# A nanobody against an actinomycete OmdA domain protein

The target was an OmdA domain-containing protein from Actinomycetes. Its binding site lay near the N-terminus, where a loop leads into a helix and acidic side chains sit among hydrophobic ones.

Target sequence: MEYLDLADRDEWEAWLAAHPGERSVWLRIGKERSPEGRLRIGPALEAALCFGWIDGHRKALDGDSFLQRYSPRTKRSPWSRRNRGIAEALVAAGRMRPAGLAEIERAKAEGRWPDAA

Starting nanobody: QVQLVESGGGSVQAGGSLRLSCAASGKTDIIFAVGWFRQAPGKEREGVAALRKVKGRTYYADSVKGRFTVSLDNAKNTVYLQMNSLKPEDTALYYCAASERWTRPTLNPDEYDYWGQGTQVTVSA

Here is the predicted structure of the unmutated complex.
């Protein structure tokens, strides 16, 4: 099974920017207690959301990492409470990118962004 | 397509320094990583140093750590290998290589897609 084994978030963001037409990819993610620095799940998810991508299935890989699937959002892609919270924080911090904003706007326009109340 | 042209090879005495250059041309924006490899007569090609372009992360063979430095000049699309404290065992044909693959291309030549023709480095005792 093919997967990306990237050194850090900057490489993941560069990949996302260069592959807007890709269908999906598996990304190697370091476990929380890994002693060596690896791309972690939090930064990976934030970058994916910025580019209008969504996290999917997860698979075991080895003792210090796992595989996380990412794909571009479609109109059927859910907006979980967790992902909405992260996305809203990214917007408030001025860190959300145009592709991610477009997905948020599409979700709101299609009634897929629940109101806080 | 990417073309790579090495220069800067030559002869030096042990303890000396050389700087190799590798000029990249063509569709250089697809390059993810660059590396330097070497091959001495009768030996397999081995990785010397590599640099991943996005953040400039570098990797070195144990035999050259602390003596060699790989760097990139993005404005000139040129990769350098600064070789200090040279030893006779560093004598080899040095190749520049580039990869468009988004894996962890390190010092494994099988991960590199484009290759230069090489430049000779000879270190005399």

Residues are numbered sequentially along each chain, without an antibody numbering scheme. All structures and outcomes were computed rather than measured, and real binding may differ.

At the outset, the binder's CDR2 faced the target's acidic D8, D10 and E11, with F32 of CDR1 also against E11. CDR3 reached target D5, L6 and the helix. Each mutant was compared with the baseline, the best design up to that point.

## K55R

Compared with the starting design, the binder carrying K55R showed a predicted gain in affinity. In CDR2, lysine and arginine both lay against target D10 and formed a salt bridge with it. Arginine's guanidinium group may pair better with a carboxylate, but the contacts revealed no difference. K55R entered the baseline.

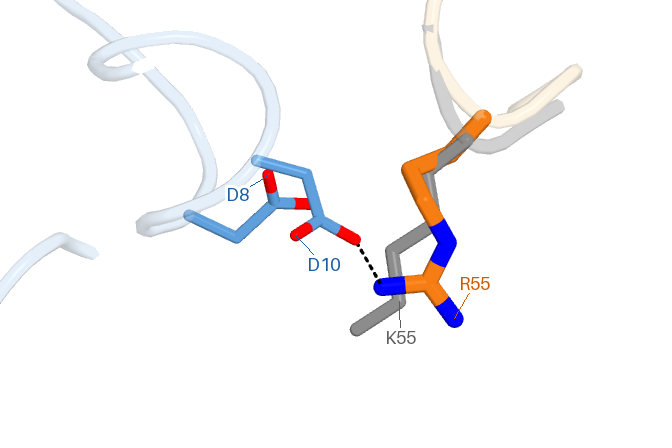
K55R near target D8 and D10, with the old side chain gray, the new one orange and target residues blue. These views use one predicted model apiece and draw its polar contacts as dashes; some don't hold up in repeat predictions, and the text doesn't count them.

## F32N/R55N

Were the binder to take on F32N/R55N, the predicted result would be a large loss of binding. The pair removed an aromatic ring from target E11 and a salt bridge from D10. No reliable complex emerged, so the two effects could not be separated, and the baseline stood.

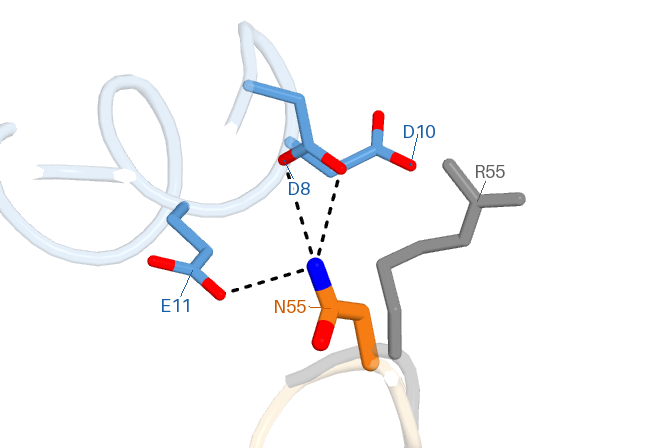
R55N beside target D8, D10 and E11.

## W102I

For the W102I mutant, predicted affinity declined sharply. The CDR3 tryptophan had rested against target L6, A14, W15 and H19, whereas isoleucine gave no credible pose and was rejected. A small, branched side chain probably could not span the surface covered by the flat indole.

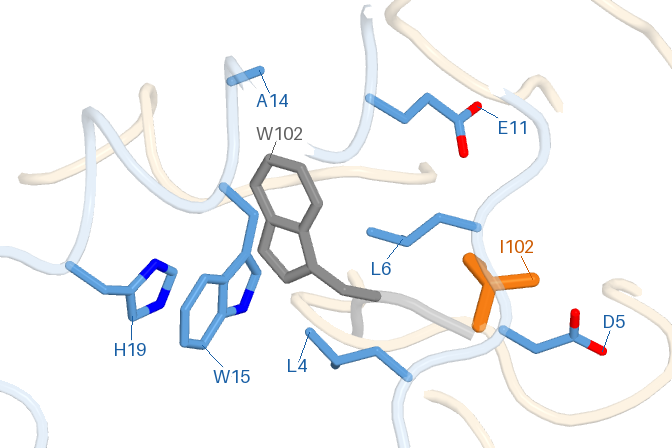
W102I among target L6, A14, W15 and H19.

## I30V/T103R

Relative to the baseline, I30V/T103R showed essentially no change in predicted affinity. Neither isoleucine nor valine at CDR1 position 30 touched the target consistently. In CDR3, T103 had only grazed target D5, while arginine lay along both Y3 and D5. The added contact brought no net benefit, and neither mutation was kept.

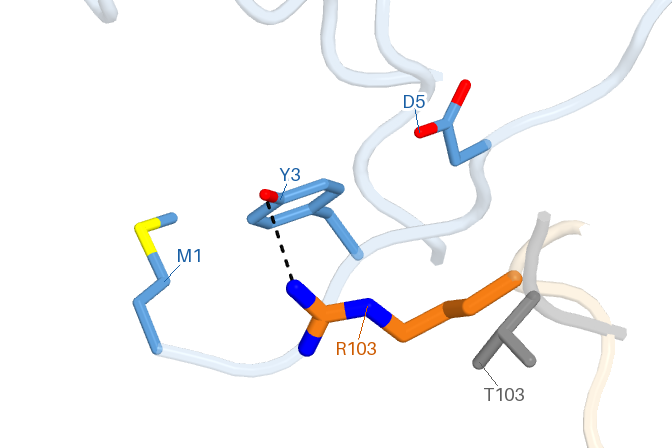
T103R near target M1, Y3 and D5.

## R52F/R57K

With R52F/R57K, the expected result was a large loss of binding. In the starting complex, these CDR2 arginines had formed salt bridges, R52 with target E11 and R57 with D8. The mutant had no dependable pose and was discarded. A bulky, nonpolar ring may have suited the surroundings of E11 poorly, although neither mutation was tested alone.

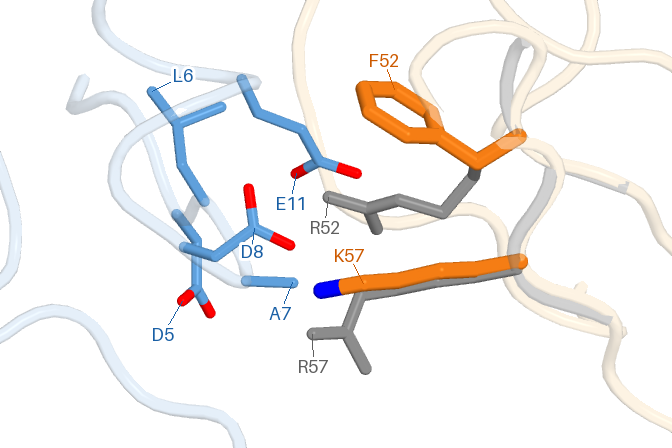
R52F/R57K laid onto the baseline pose, near target A7, D8 and E11.

## T103R

For T103R alone, predicted affinity held steady. Arginine again reached target Y3 and D5, but the neighboring binder residue R104 lost a salt bridge it had made with D5 in the baseline. One interaction may simply have replaced another, and the baseline was unchanged.

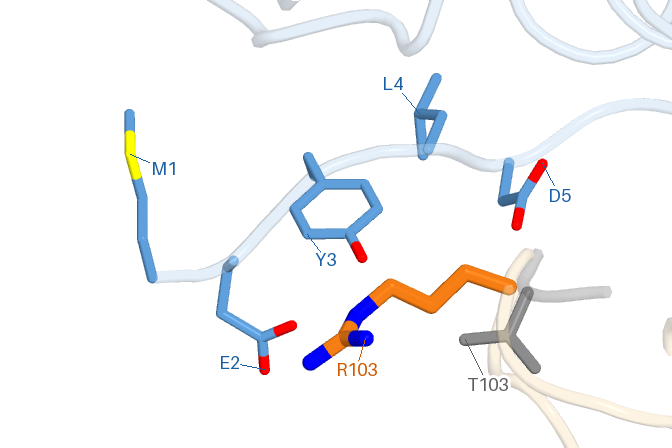
T103R beside target residues M1 through D5.

## R52T/T103R

Against the baseline, the binder carrying R52T/T103R showed a large predicted gain in affinity. T52 only brushed target E11, giving up the salt bridge, while R103 lay on Y3 and D5.

Contacts also shifted elsewhere. Binder D29 gained contact with target A18, F32 with L6, and R55 with D8. Meanwhile, V54 drew away from A14, R57 loosened from A7, and R55 no longer packed against D10. Since T103R alone had been neutral, the gain appeared to need R52T, whose shorter side chain perhaps let the binder settle differently. Both mutations were carried forward.

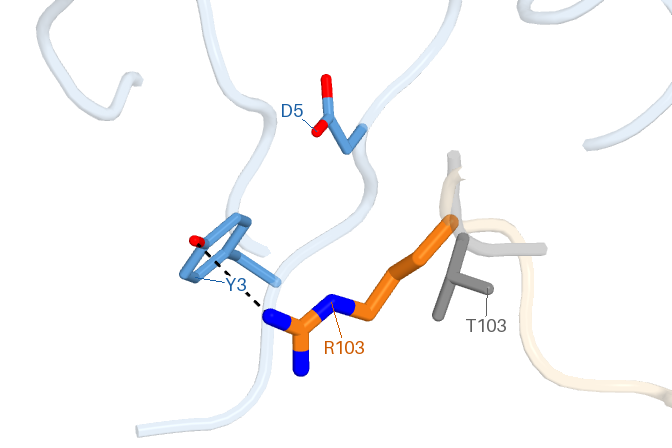
T103R against target Y3 and D5.

## S99N/E100T

Were the binder to acquire S99N/E100T, the modelled result would be an improvement in binding. Neither CDR3 position held a steady target contact before or after, so the contacts offered no explanation. Removing a negative charge near an acidic site, or altering the loop's shape, might have helped. The pair joined the baseline.

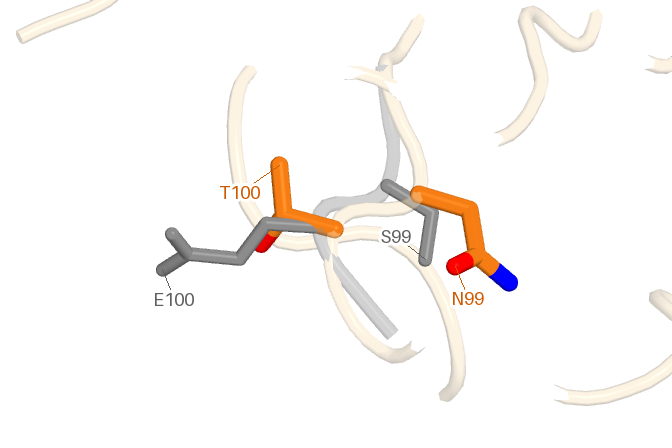
S99N/E100T, with no target residue close enough to be drawn.

## V54A/R101N

For the V54A/R101N mutant, predicted affinity fell steeply. V54 in CDR2 had packed against target D10 and E11, but alanine made only glancing contact with E11 and A14. In CDR3, R101 had skimmed target L4, and asparagine skimmed Y3 and L4. Poorer packing or the lost positive charge could have been responsible, and the pair was dropped.

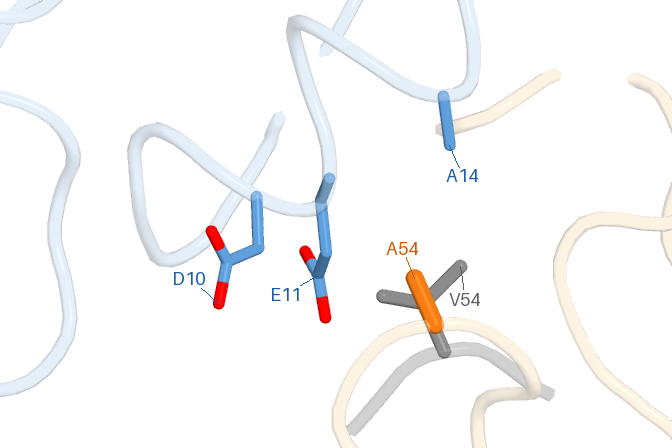
V54A near target D10, E11 and A14.

## R55N/R57K

Compared with the baseline, R55N/R57K showed no appreciable change in predicted affinity. By now, R55 formed salt bridges with target D8 and D10, which asparagine replaced with hydrogen bonds to D8 and E11. R57 had scarcely reached target A7, and lysine made no lasting contact.

Neither mutation was adopted. Their tolerance here cast suspicion on F32N and R52F in the earlier pairs, although the baseline had since changed.

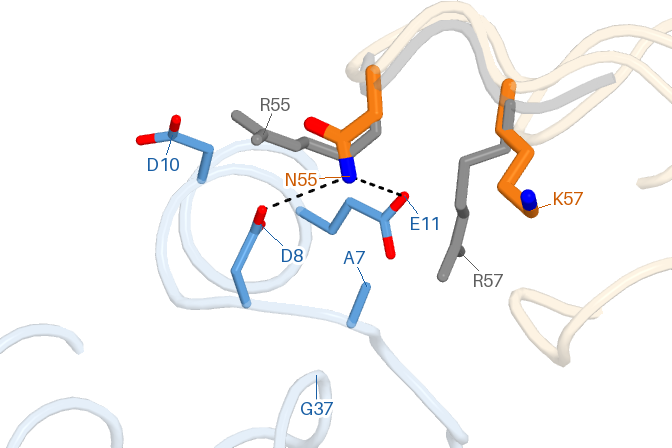
R55N/R57K near target A7, D8, D10 and E11.

## V54L/W102L

Introducing V54L/W102L was predicted to cause a large loss of binding, and no trustworthy pose was found. Leucine enlarged the side chain facing target D10 and E11. At position 102 it replaced a tryptophan that both covered the hydrophobic patch and made a backbone hydrogen bond with target D5. The result echoed W102I, leaving the effect of V54L unknown, and the baseline was retained.

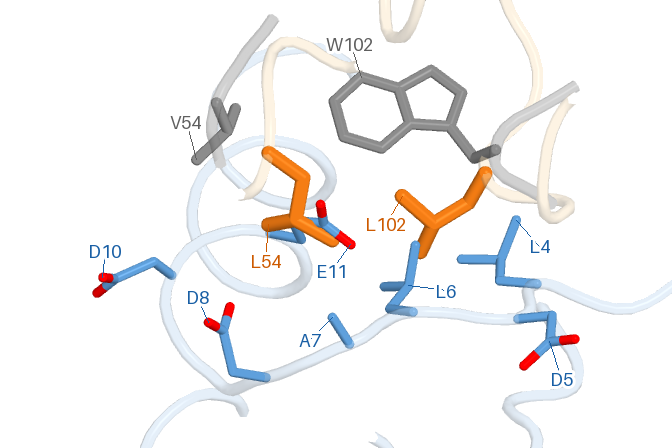
V54L/W102L laid onto the baseline pose, near target D5, L6, D10 and E11.

## R55K/W102Y

For the R55K/W102Y mutant, computed affinity dropped markedly. Lysine preserved the salt bridges with target D8 and D10. Tyrosine kept the backbone bond to D5 and the contacts with L6, W15 and H19, but lost A14. The smaller ring may have covered the patch incompletely, though lysine had also been the weaker residue at position 55 earlier. Neither change was kept.

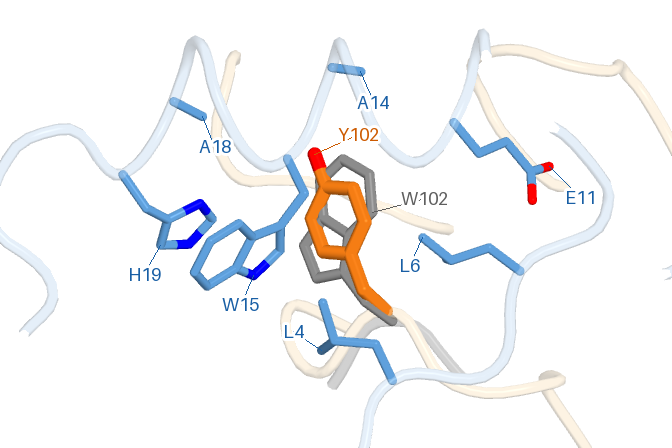
W102Y among target L6, A14, W15 and H19.

## W102N/R103L

Relative to the baseline, W102N/R103L showed a large predicted loss of affinity and could not be placed with confidence. Asparagine offered the hydrophobic patch a small, polar group. Leucine lacked the side-chain donors with which R103 had hydrogen-bonded to the backbone of target M1 and Y3. Both changes plausibly contributed, and both were set aside.

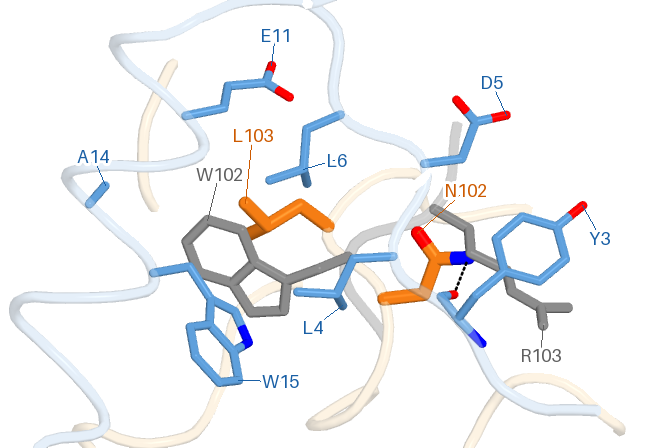
W102N/R103L near target Y3, D5, L6, A14 and W15.

## D29E/R55Q

Were the binder to take on D29E/R55Q, the expected result would be little or no change in binding. In CDR1, glutamate rested on target A18 as aspartate had. Q55 gave up both salt bridges, but hydrogen-bonded to target D8 and stayed against D8 and E11. A neutral hydrogen-bond donor again seemed adequate there, and the baseline stood.

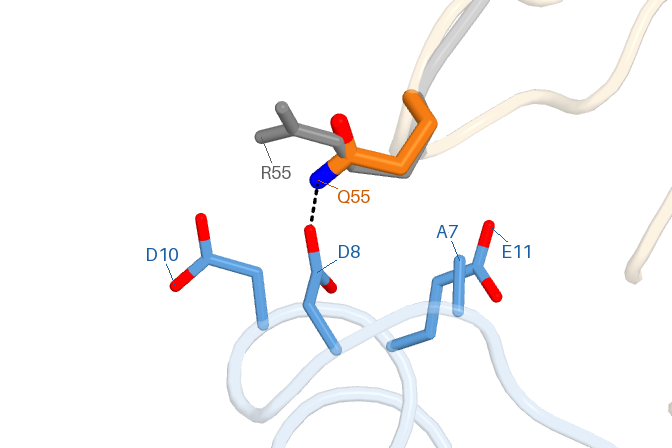
R55Q near target D8, D10 and E11.

## R103T

For the R103T reversion, predicted affinity declined. Threonine made only faint contact with target Y3 and D5 and lost the hydrogen bonds to the backbone of M1 and Y3. Arginine was therefore retained. It had been neutral in the earlier baseline, so its value appeared to depend on other changes, possibly R52T.

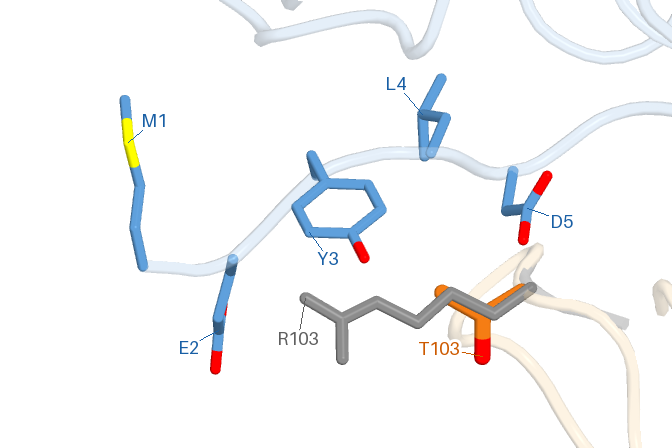
R103T beside target residues M1 through D5.

## I30L/R104P

Compared with the baseline, I30L/R104P showed about the same predicted affinity. L30 settled against target H19, which isoleucine had only brushed. Proline removed a positive charge near target R38 and packed against D5 but, lacking an amide hydrogen, gave up R104's backbone bond to it. Binder F32 also lost contact with target L6. Gains and losses may have cancelled, and the pair was not adopted.

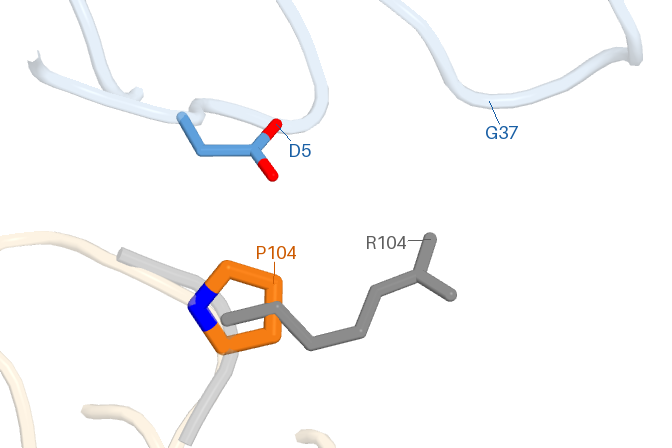
R104P near target D5 and G37.

## The resulting design

The best design carried R52T/K55R/S99N/E100T/T103R. It had a confidently modelled interface and was predicted to bind far better than the starting nanobody.

Final sequence: QVQLVESGGGSVQAGGSLRLSCAASGKTDIIFAVGWFRQAPGKEREGVAALTKVRGRTYYADSVKGRFTVSLDNAKNTVYLQMNSLKPEDTALYYCAANTRWRRPTLNPDEYDYWGQGTQVTVSA

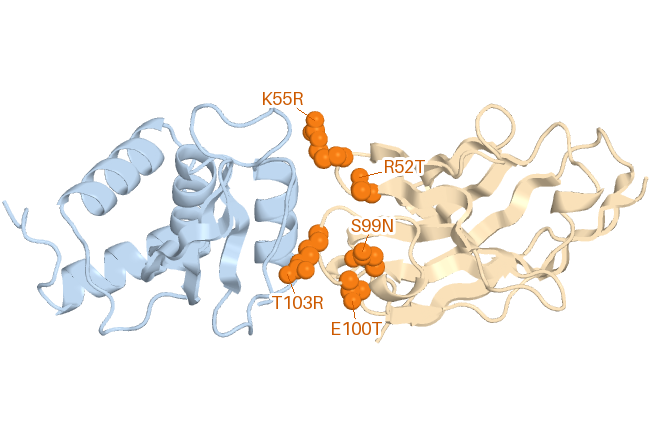
The final complex, with the target pale blue, the binder pale orange and the side chains that differ from the start as orange spheres.

## What the predictions favored

Above all, the predictions favored tryptophan at binder position 102, spread across target L6, A14, W15 and H19. Beside it, the backbone of positions 102 and 104 bonded to target D5, and arginine at 103 reached the backbone of M1 and Y3.

In CDR2, threonine was preferred at 52 when paired with R103. Position 55 suited a hydrogen-bond donor facing the target's acidic residues: arginine surpassed lysine, and asparagine or glutamine served comparably in later double mutants. N99 and T100 helped as a pair without steady target contact, while positions 29, 30, 57 and 104 tolerated the changes tried in the improved binder.

The clearest thing to avoid was replacing W102, since every mutant that did so was predicted to bind far worse. On evidence from double mutants only, the predictions also favored keeping F32, V54 and R101, and avoiding a bulky aromatic side chain at position 52.